Engineer: A tryptophan sits among the nonpolar residues of this site, on an ABC transporter domain-containing protein from Corynebacterium.

The target sequence is: MHPNRGAAEVILLDNADVGRADTPLIRSVTLSVEPGCLIRLVGKNGVGKTTLLHTILGYLPLLGGARGPELPAPATTEHQAMFGYMPSMVPRLPSLTLPQWLDALAVGYRRERSEIQEIWDAIGGRALPTTMLDQLSSGNLRKALFTSACAIQRELLVLDEPFDEVDNEGQSAMARIIEQQRAAGAAVIVVSHREIAQLLDVDTTYEISEEHLHVVP

The starting minibinder, 69 residues long, is: MSEEEDRLKRIAKAFKRLLKFLKEAFDSDPFEEFEERLDKGEPVTPDDVLALFDAIAFVFFVYEEEKGD

A model of the two together, with the target as the first chain:
């Protein structure tokens, strides 16, 4: 039985204006997460969902307000330890085979290579030993990105459309791994255009509309 | 031992080629010191690999921003 008092929350954004250049998209965002919680972010395309994630990650500067004081800056070891990030779209990455990607994850995160392989295998990843990342099917590329996001236990998973282009079996395995991260204390932010309640236990849904972030009942 | 060293060298070579692609997203070459260490035969460290994943994540951010919503 978990204690029912709130765990120490992590402030993500404090009265923050989120946008690109001088063009605000979302005003006065105050957003926090507690260990183990999962929030779902919804809204129309172009409303600022991905921009909000990039701002939380620290890649995109605020137009106003503050990023949470406990959130590390990008390009630091602390940032890599805290955030598991899975983008929705990526360029084709030349020069690495899938096994080399997994090898690198193991080296960088100081994990046994077999532990990384187990994640890839569990989500149904398929690739020949010589297959380059830019030659992967869309589903296997998503699985490679997910394997990176979950290569270690994270404090915060930031997942942009994680289930897109992934087969049903892979989706279920990804969901189990996400729930395992949550059970160990990870907070999760998920952007998904599709209903995910059958895969993930969503605590709160937020919608971006009319330049504001709202809780959806 | 020799097989593991060869594997690490192949990974380092693949990363060096990947670095050429990644540099397009940066105003200046953030990997010059790393590449020099590789050319001298110095070992790749876990922190070097994490720095490459940081760079990859930044490239993903740039790509997503260019594609828009």
């Amino acid at each position: 039985m978990h204690p029912n008092r709130g765990a120490a929350e992590v402030i993500l954004l404090d009265n923050a204006d989120v946008g690109r250049a001088d063009t605000p998209l979302i005003r006065s965002v105050t957003l926090s997460v507690e260990p183990g919680c999962l929030i779902r972010l919804v809204g129309k395309n172009g409303v600022g969902k991905t921009t909000l994630l990039h701002t939380i990650l620290g890649y995109l500067p605020l137009l106003g307000g503050a990023r949470g004081p406990e959130l590390p800056a990008p390009a630091t070891t602390e940032h890599q330890a805290m955030f598991g990030y899975m983008p929705s779209m990526v360029p084709r990455l030349p020069s690495l085979t899938l096994p080399q990607w997994l090898d690198a994850l193991a080296v960088g995160y100081r994990r046994e290579r077999s532990e990384i392989q187990e994640i890839w295998d569990a989500i149904g990843g398929r690739a020949l030993p010589t297959t380059m990342l830019d030659q992967l099917s869309s589903g296997n590329l998503r699985k490679a990105l997910f394997t990176s996001a979950c290569a270690i236990q994270r404090e915060l998973l930031v997942l942009d459309e994680p289930f897109d282009e992934v087969d049903n079996e892979g989706q279920s395995a990804m969901a189990r791994i996400i729930e395992q991260q949550r059970a160990a204390g990870a907070a999760v932010i998920v952007v998904s255009h599709r209903e995910i309640a059958q895969l993930l236990d969503v605590d709160t849904t937020y919608e971006i509309s009319e330049e504001h972030l709202h809780v959806v009942p | 031992m020799s097989e593991e060293e060869d594997r690490l060298k192949r990974i380092a070579k693949a990363f060096k080629r990947l670095l050429k692609f990644l540099k397009e997203a940066f105003d200046s070459d953030p990997f010059e010191e790393f590449e020099e260490r590789l050319d001298k035969g110095e070992p790749v460290t876990p922190d070097d690999v994490l720095a490459l994943f940081d760079a990859i994540a930044f490239v993903f951010f740039v790509y997503e921003e260019e594609k828009g919503d």

Analyst: That is target Trp101, which meets the binder's third helix. Every structure and binding change here is computed, not measured.

Engineer: Is binding preserved in the p.Tyr63Phe/p.Asp69Glu candidate?

Analyst: Yes, essentially preserved in the prediction. Phe63 keeps tyrosine's contacts with target Met89, Val90 and Pro91, suggesting the hydroxyl is dispensable. Glu69 loses aspartate's salt bridge to target Arg20 and hydrogen bond to target Gly46. The starting sequence remains the working design.

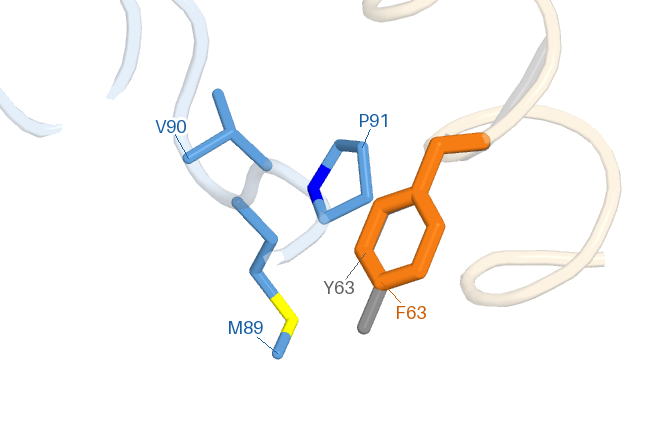
The p.Tyr63Phe replacement, old side chain gray and new orange, faces target Met89, Val90 and Pro91 in blue. Here and below, any dashes link polar atoms that lie close in one sampled model; only those that persist from model to model count as bonds in the text.

Engineer: Tell me plainly whether p.Lys67Tyr helps or harms.

Analyst: Neither, really, as modelled. Lysine rests against target Met89, whereas tyrosine only grazes it, so that contact seems to matter little. Lysine stays.

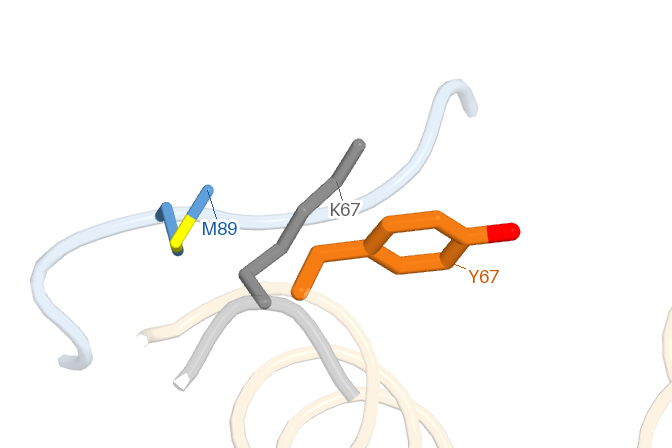
The p.Lys67Tyr replacement appears beside target Met89.

Engineer: What happens if we go with p.Phe60Trp?

Analyst: Predicted binding gets much weaker. Phenylalanine nestles among target Pro87, Val90, Pro91, Leu93 and Leu145, while tryptophan keeps only the prolines. The larger ring probably fits this nonpolar patch poorly.

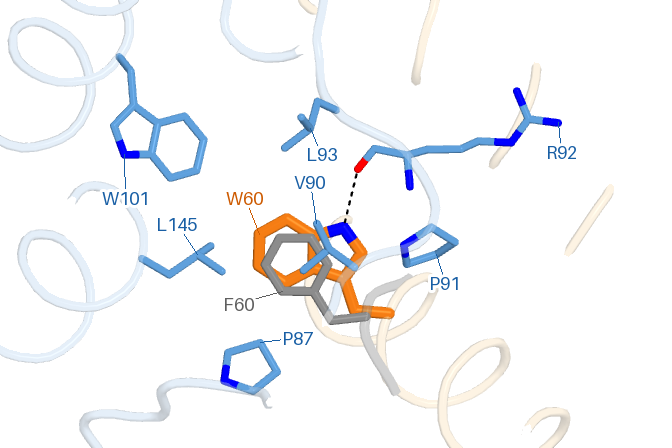
Target Pro87, Val90, Pro91, Leu93 and Leu145 are drawn around p.Phe60Trp.

Engineer: Does binding survive p.Arg7Leu?

Analyst: It does, and is predicted to improve greatly, making this the working design. In the first helix, arginine skims target Asp103 and leucine skims target Val107, which hardly explains the gain. Elsewhere, binder Ala14 gains a backbone-to-backbone hydrogen bond with target Ser95 and packing on Ser95 and Leu96, while binder Ile11 and Phe15 lose contacts. The helix may settle more favorably.

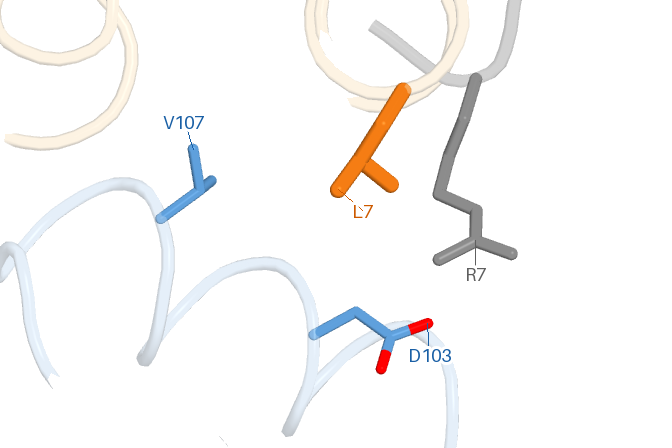
With the old binder laid onto the new pose, p.Arg7Leu appears near target Asp103 and Val107.

Engineer: Does p.Leu18Phe/p.Phe53Gln help or harm?

Analyst: It harms predicted binding greatly. Phe18 retains leucine's contacts with target Arg92, Leu93 and Pro94. Gln53 keeps target Trp101 and Leu105 but loses Ala104 and Tyr109. A polar amide may suit that greasy surface poorly, though the replacements aren't separated.

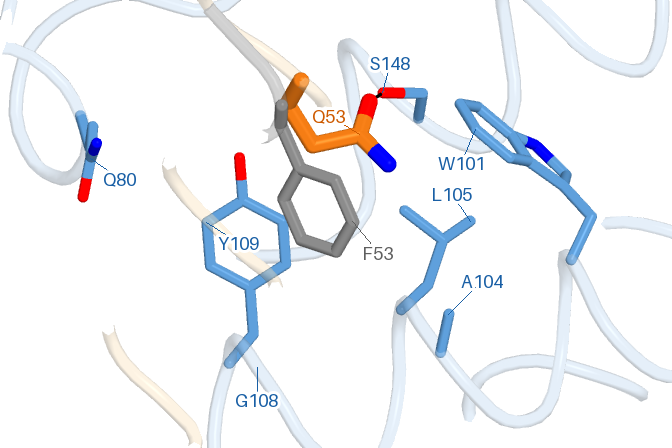
Target Trp101, Ala104, Leu105 and Tyr109 are shown with p.Phe53Gln.

Engineer: What happens with p.Glu64Tyr?

Analyst: Modelled binding gets much weaker. In the working design, glutamate only brushes target Arg20, Thr50 and His54. Tyrosine lies against target Thr50, His54 and Met89, but distant binder Ala14 loses its bond to target Ser95. The local gain may come at the first helix's expense.

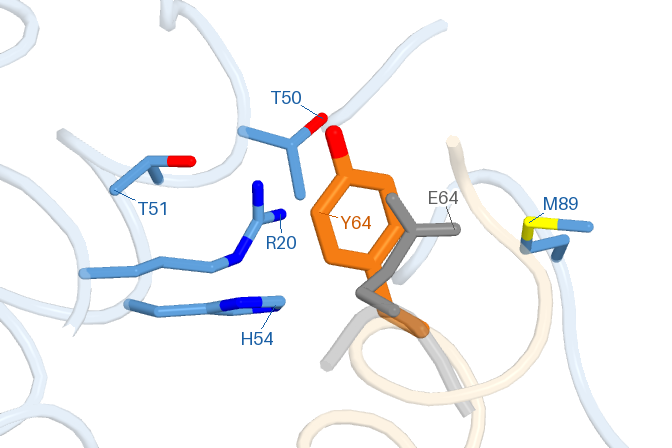
The p.Glu64Tyr replacement appears with target Thr50, His54 and Met89.

Engineer: Is binding preserved with p.Ala57Gly/p.Phe58Ser?

Analyst: No, it's predicted to fall. Gly57 loosens alanine's packing against target Tyr59 and Tyr85, and Ser58 gives up phenylalanine's contacts with target Tyr59 and Pro74. Lost nonpolar surface or glycine's helix-weakening flexibility could be responsible.

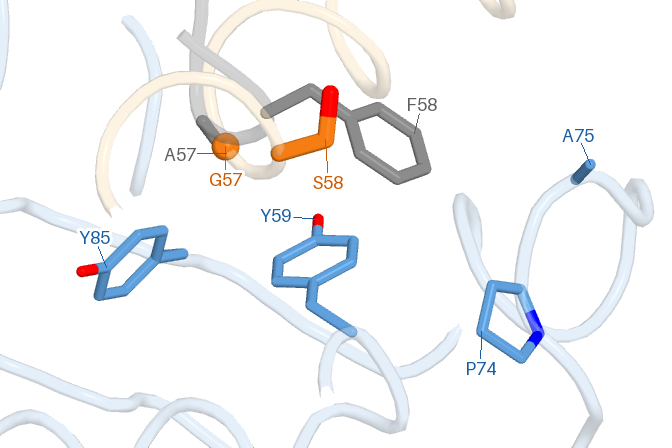
Target Tyr59, Pro74 and Tyr85 accompany p.Ala57Gly/p.Phe58Ser.

Engineer: Plainly, does p.Ile11Leu/p.Ile56Leu help or harm?

Analyst: It harms, in the prediction. Leu11 adds target Asp103 and Val107 to isoleucine's Ala104 contact, while Leu56 keeps target Trp101 but drops Val90 and Pro94. The pose shifts and the bond to target Ser95 disappears. Side-chain branching seems to matter even at equal size.

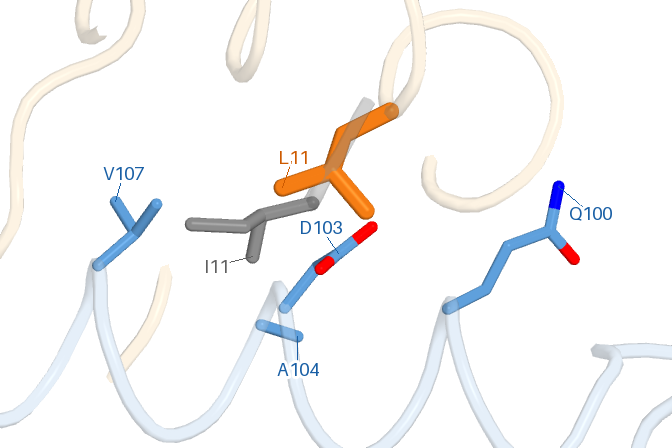
With the old binder overlaid on the new pose, p.Ile11Leu faces target Asp103, Ala104 and Val107.

Engineer: What if we go with p.Phe60Ile?

Analyst: Predicted binding is roughly unchanged. Phenylalanine now meets target Thr50, His54, Pro87, Met89 and Pro91, and isoleucine meets His54, Pro87 and Val90. An aromatic ring appears unnecessary, but the working design keeps it.

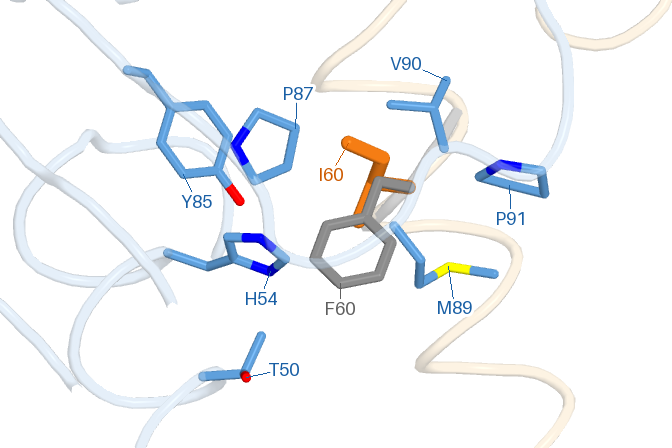
Target His54, Pro87 and Val90 are drawn beside p.Phe60Ile.

Engineer: Is binding preserved in the p.Leu7Met candidate?

Analyst: No, it's sharply reduced in the model. Leucine's light touch on target Val107 gives way to methionine packing against target Asp103. The pose moves, and binder Ala14 loses its bond to target Ser95. Leucine's shape, beyond simply being uncharged, may help seat this helix.

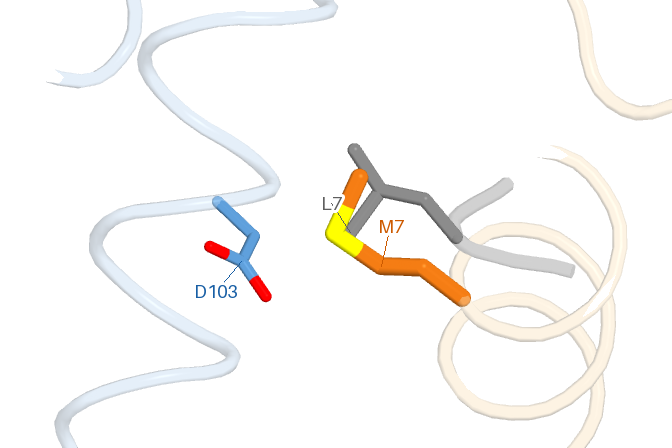
The p.Leu7Met replacement appears by target Asp103, with the old binder laid onto the new pose.

Engineer: Tell me whether p.Ala14Ser/p.Phe58Glu helps or harms.

Analyst: It harms computed binding greatly. Ser14 hydrogen-bonds to target Gln100 instead of holding Ser95 and Leu96 as alanine does. Glu58 keeps target Tyr59 but loses Pro74. Both put polar groups at packing positions, and either could be costly.

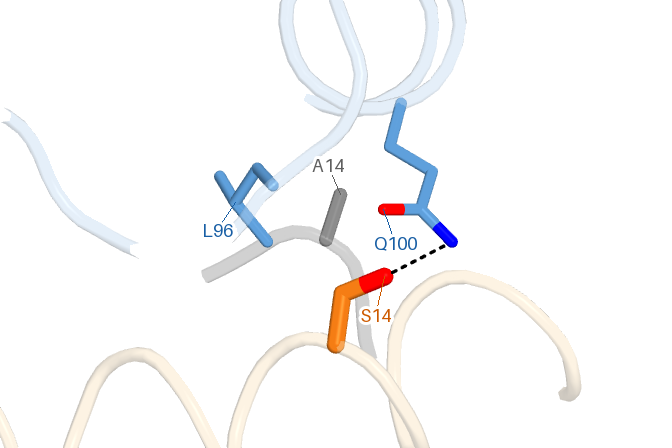
Target Leu96 and Gln100 accompany p.Ala14Ser, with the old binder overlaid on the new pose.

Engineer: What happens with p.Phe58Glu/p.Val59Ala?

Analyst: Expected binding gets much weaker. Glu58 again loses target Pro74, and Ala59 scarcely reaches target Pro91, where valine lies against both Pro91 and Arg92. Thinner nonpolar packing at either position could explain it.

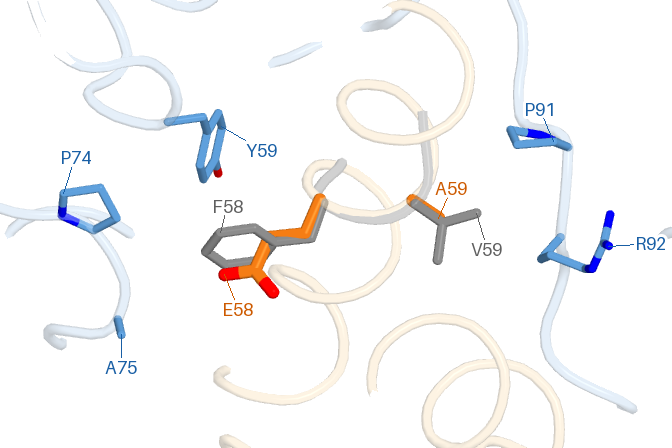
The p.Phe58Glu/p.Val59Ala pair appears with target Tyr59, Pro74, Pro91 and Arg92.

Engineer: Does binding hold with p.Pro46Val/p.Ile56Phe?

Analyst: No, it's predicted to drop steeply. Val46 adds target Gly108 to proline's Arg110 contact. Phe56 keeps target Val90, Pro94 and Trp101 and adds Leu93 and Leu145. The contacts don't explain the loss, though crowding by the ring is possible.

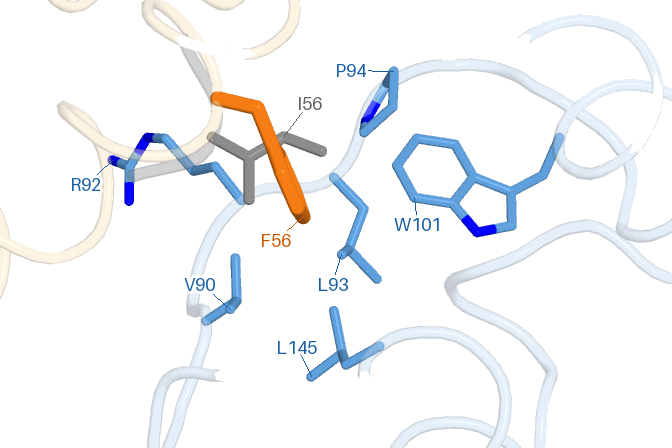
Target Val90, Leu93, Pro94, Trp101 and Leu145 are drawn around p.Ile56Phe.

Engineer: Does p.Phe60His help or harm?

Analyst: Neither, really, by prediction. Histidine loses phenylalanine's packing on target Thr50 and Pro91 but hydrogen-bonds to target His54 and Tyr85, which may compensate. Phenylalanine stays.

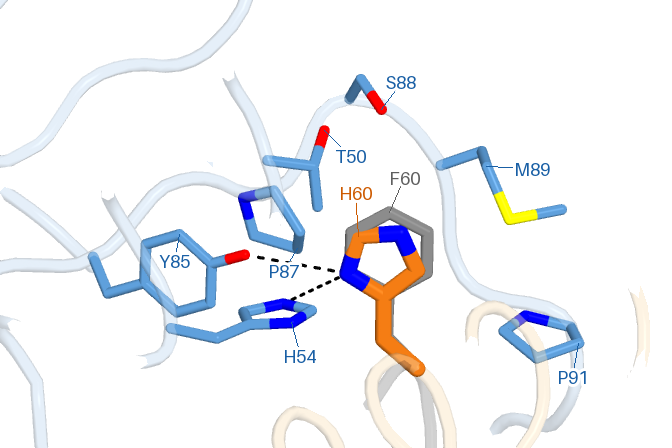
The p.Phe60His replacement faces target His54, Tyr85, Pro87 and Met89.

Engineer: What happens if we choose p.Phe15Leu/p.Pro30Leu?

Analyst: Modelled binding gets much weaker. Leu15 loses phenylalanine's contact with target Pro94. In a binder loop, Leu30 presses against target Pro74 and Ala75, where proline only grazes Ala75. The bond to target Ser95 also goes, so first-helix losses may outweigh the added loop contact.

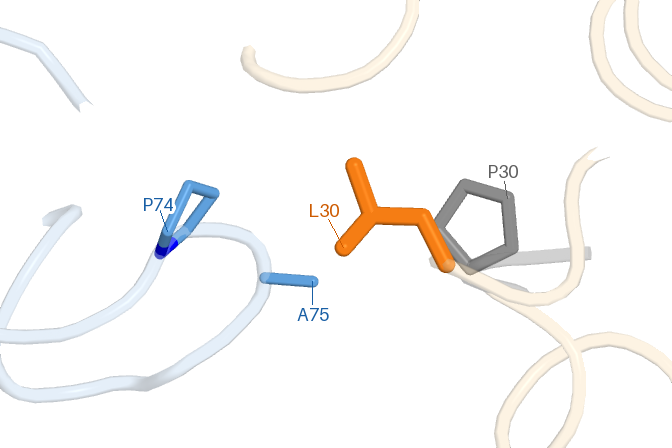
Target Pro74 and Ala75 are shown beside p.Pro30Leu.

Engineer: Is binding preserved with p.Ala51Leu/p.Glu64Tyr?

Analyst: Preserved and improved, in the prediction, so both join Leu7 in the working design. Where alanine hardly reaches target Ala75, Leu51 lies along Ala75, Thr76 and Thr77. Tyr64 turns glutamate's glancing contacts with target Thr50 and His54 into packing. Since tyrosine alone fares much worse, Leu51 appears to make the difference, perhaps by anchoring the third helix.

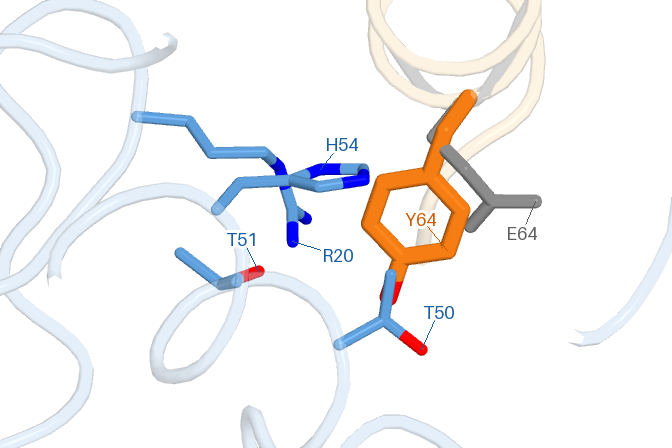
The p.Glu64Tyr replacement appears with target Arg20, Thr50, Thr51 and His54.

Engineer: Plainly, does p.Ala57Asp/p.Phe58Glu help or harm?

Analyst: It harms predicted binding greatly. Asp57 keeps alanine's contacts with target Tyr59 and Tyr85 and adds a hydrogen bond to Gln80. Glu58 loses the ring's contacts with target Pro74 and Ala75. Partly burying neighboring negative charges probably costs more than that bond returns.

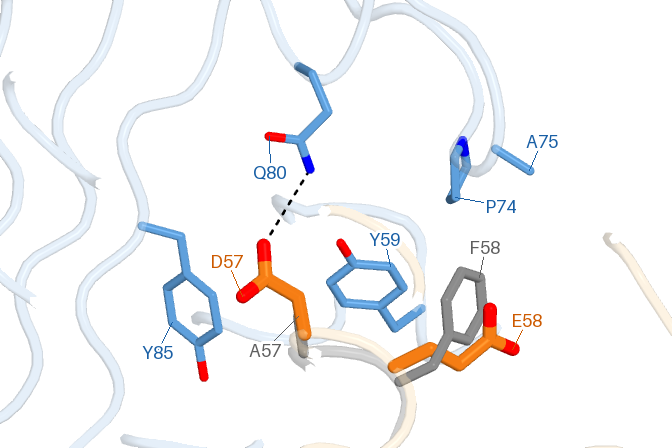
Target Tyr59, Pro74, Ala75, Gln80 and Tyr85 accompany p.Ala57Asp/p.Phe58Glu.

Engineer: What happens with p.Phe53Leu?

Analyst: Nothing really; predicted binding is roughly unchanged, and phenylalanine stays. Leucine loses target Ala104 but keeps Trp101, Leu105 and Tyr109, suggesting that nonpolar bulk suffices here.

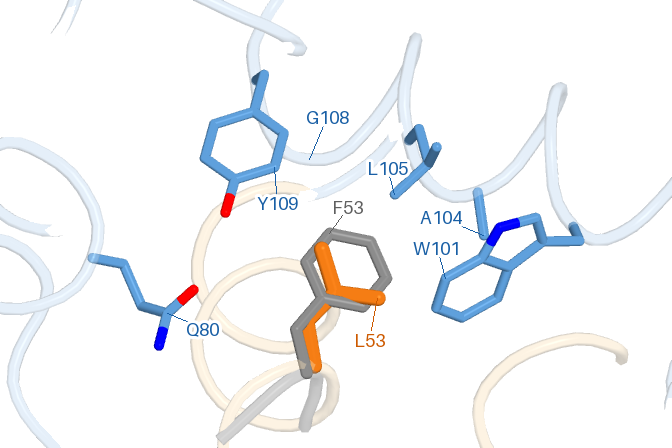
The p.Phe53Leu replacement faces target Trp101, Ala104, Leu105 and Tyr109.

Engineer: Which design comes out best overall?

Analyst: The one carrying p.Arg7Leu/p.Ala51Leu/p.Glu64Tyr, with a confidently modelled interface and far better predicted binding than the start.

Its sequence is: MSEEEDLLKRIAKAFKRLLKFLKEAFDSDPFEEFEERLDKGEPVTPDDVLLLFDAIAFVFFVYYEEKGD

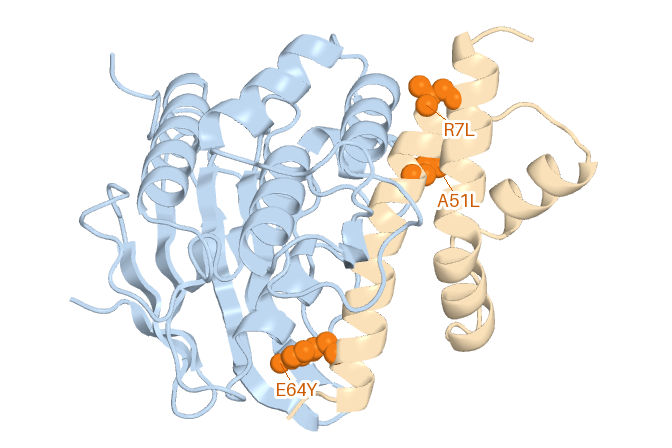
The whole final complex shows the target in pale blue and the binder in pale orange, with the side chains from p.Arg7Leu/p.Ala51Leu/p.Glu64Tyr as orange spheres.

Engineer: So what does this target want from a binder?

Analyst: The predictions favor a closely fitted, largely nonpolar third helix. Around target Trp101, that means phenylalanine or leucine at binder position 53 and isoleucine at 56. Binder Ala57 and Phe58 cover target Tyr59, binder Val59 meets target Pro91, and binder Leu51 reaches target Ala75 through Thr77. Binder position 60 accepts phenylalanine, isoleucine or histidine. In the first helix, they favor Leu7, with Ala14 backbone-bonded to target Ser95, and binder Phe15 and Leu18 against target Pro94.

They disfavor binder Met7, Trp60, and Tyr64 without Leu51. Polar replacements at binder positions 14, 53, 57 and 58 and reshaping at 56 also look best avoided, although that evidence comes only from paired replacements. Added contacts can accompany weaker predicted binding, so weigh each local gain against how both helices sit.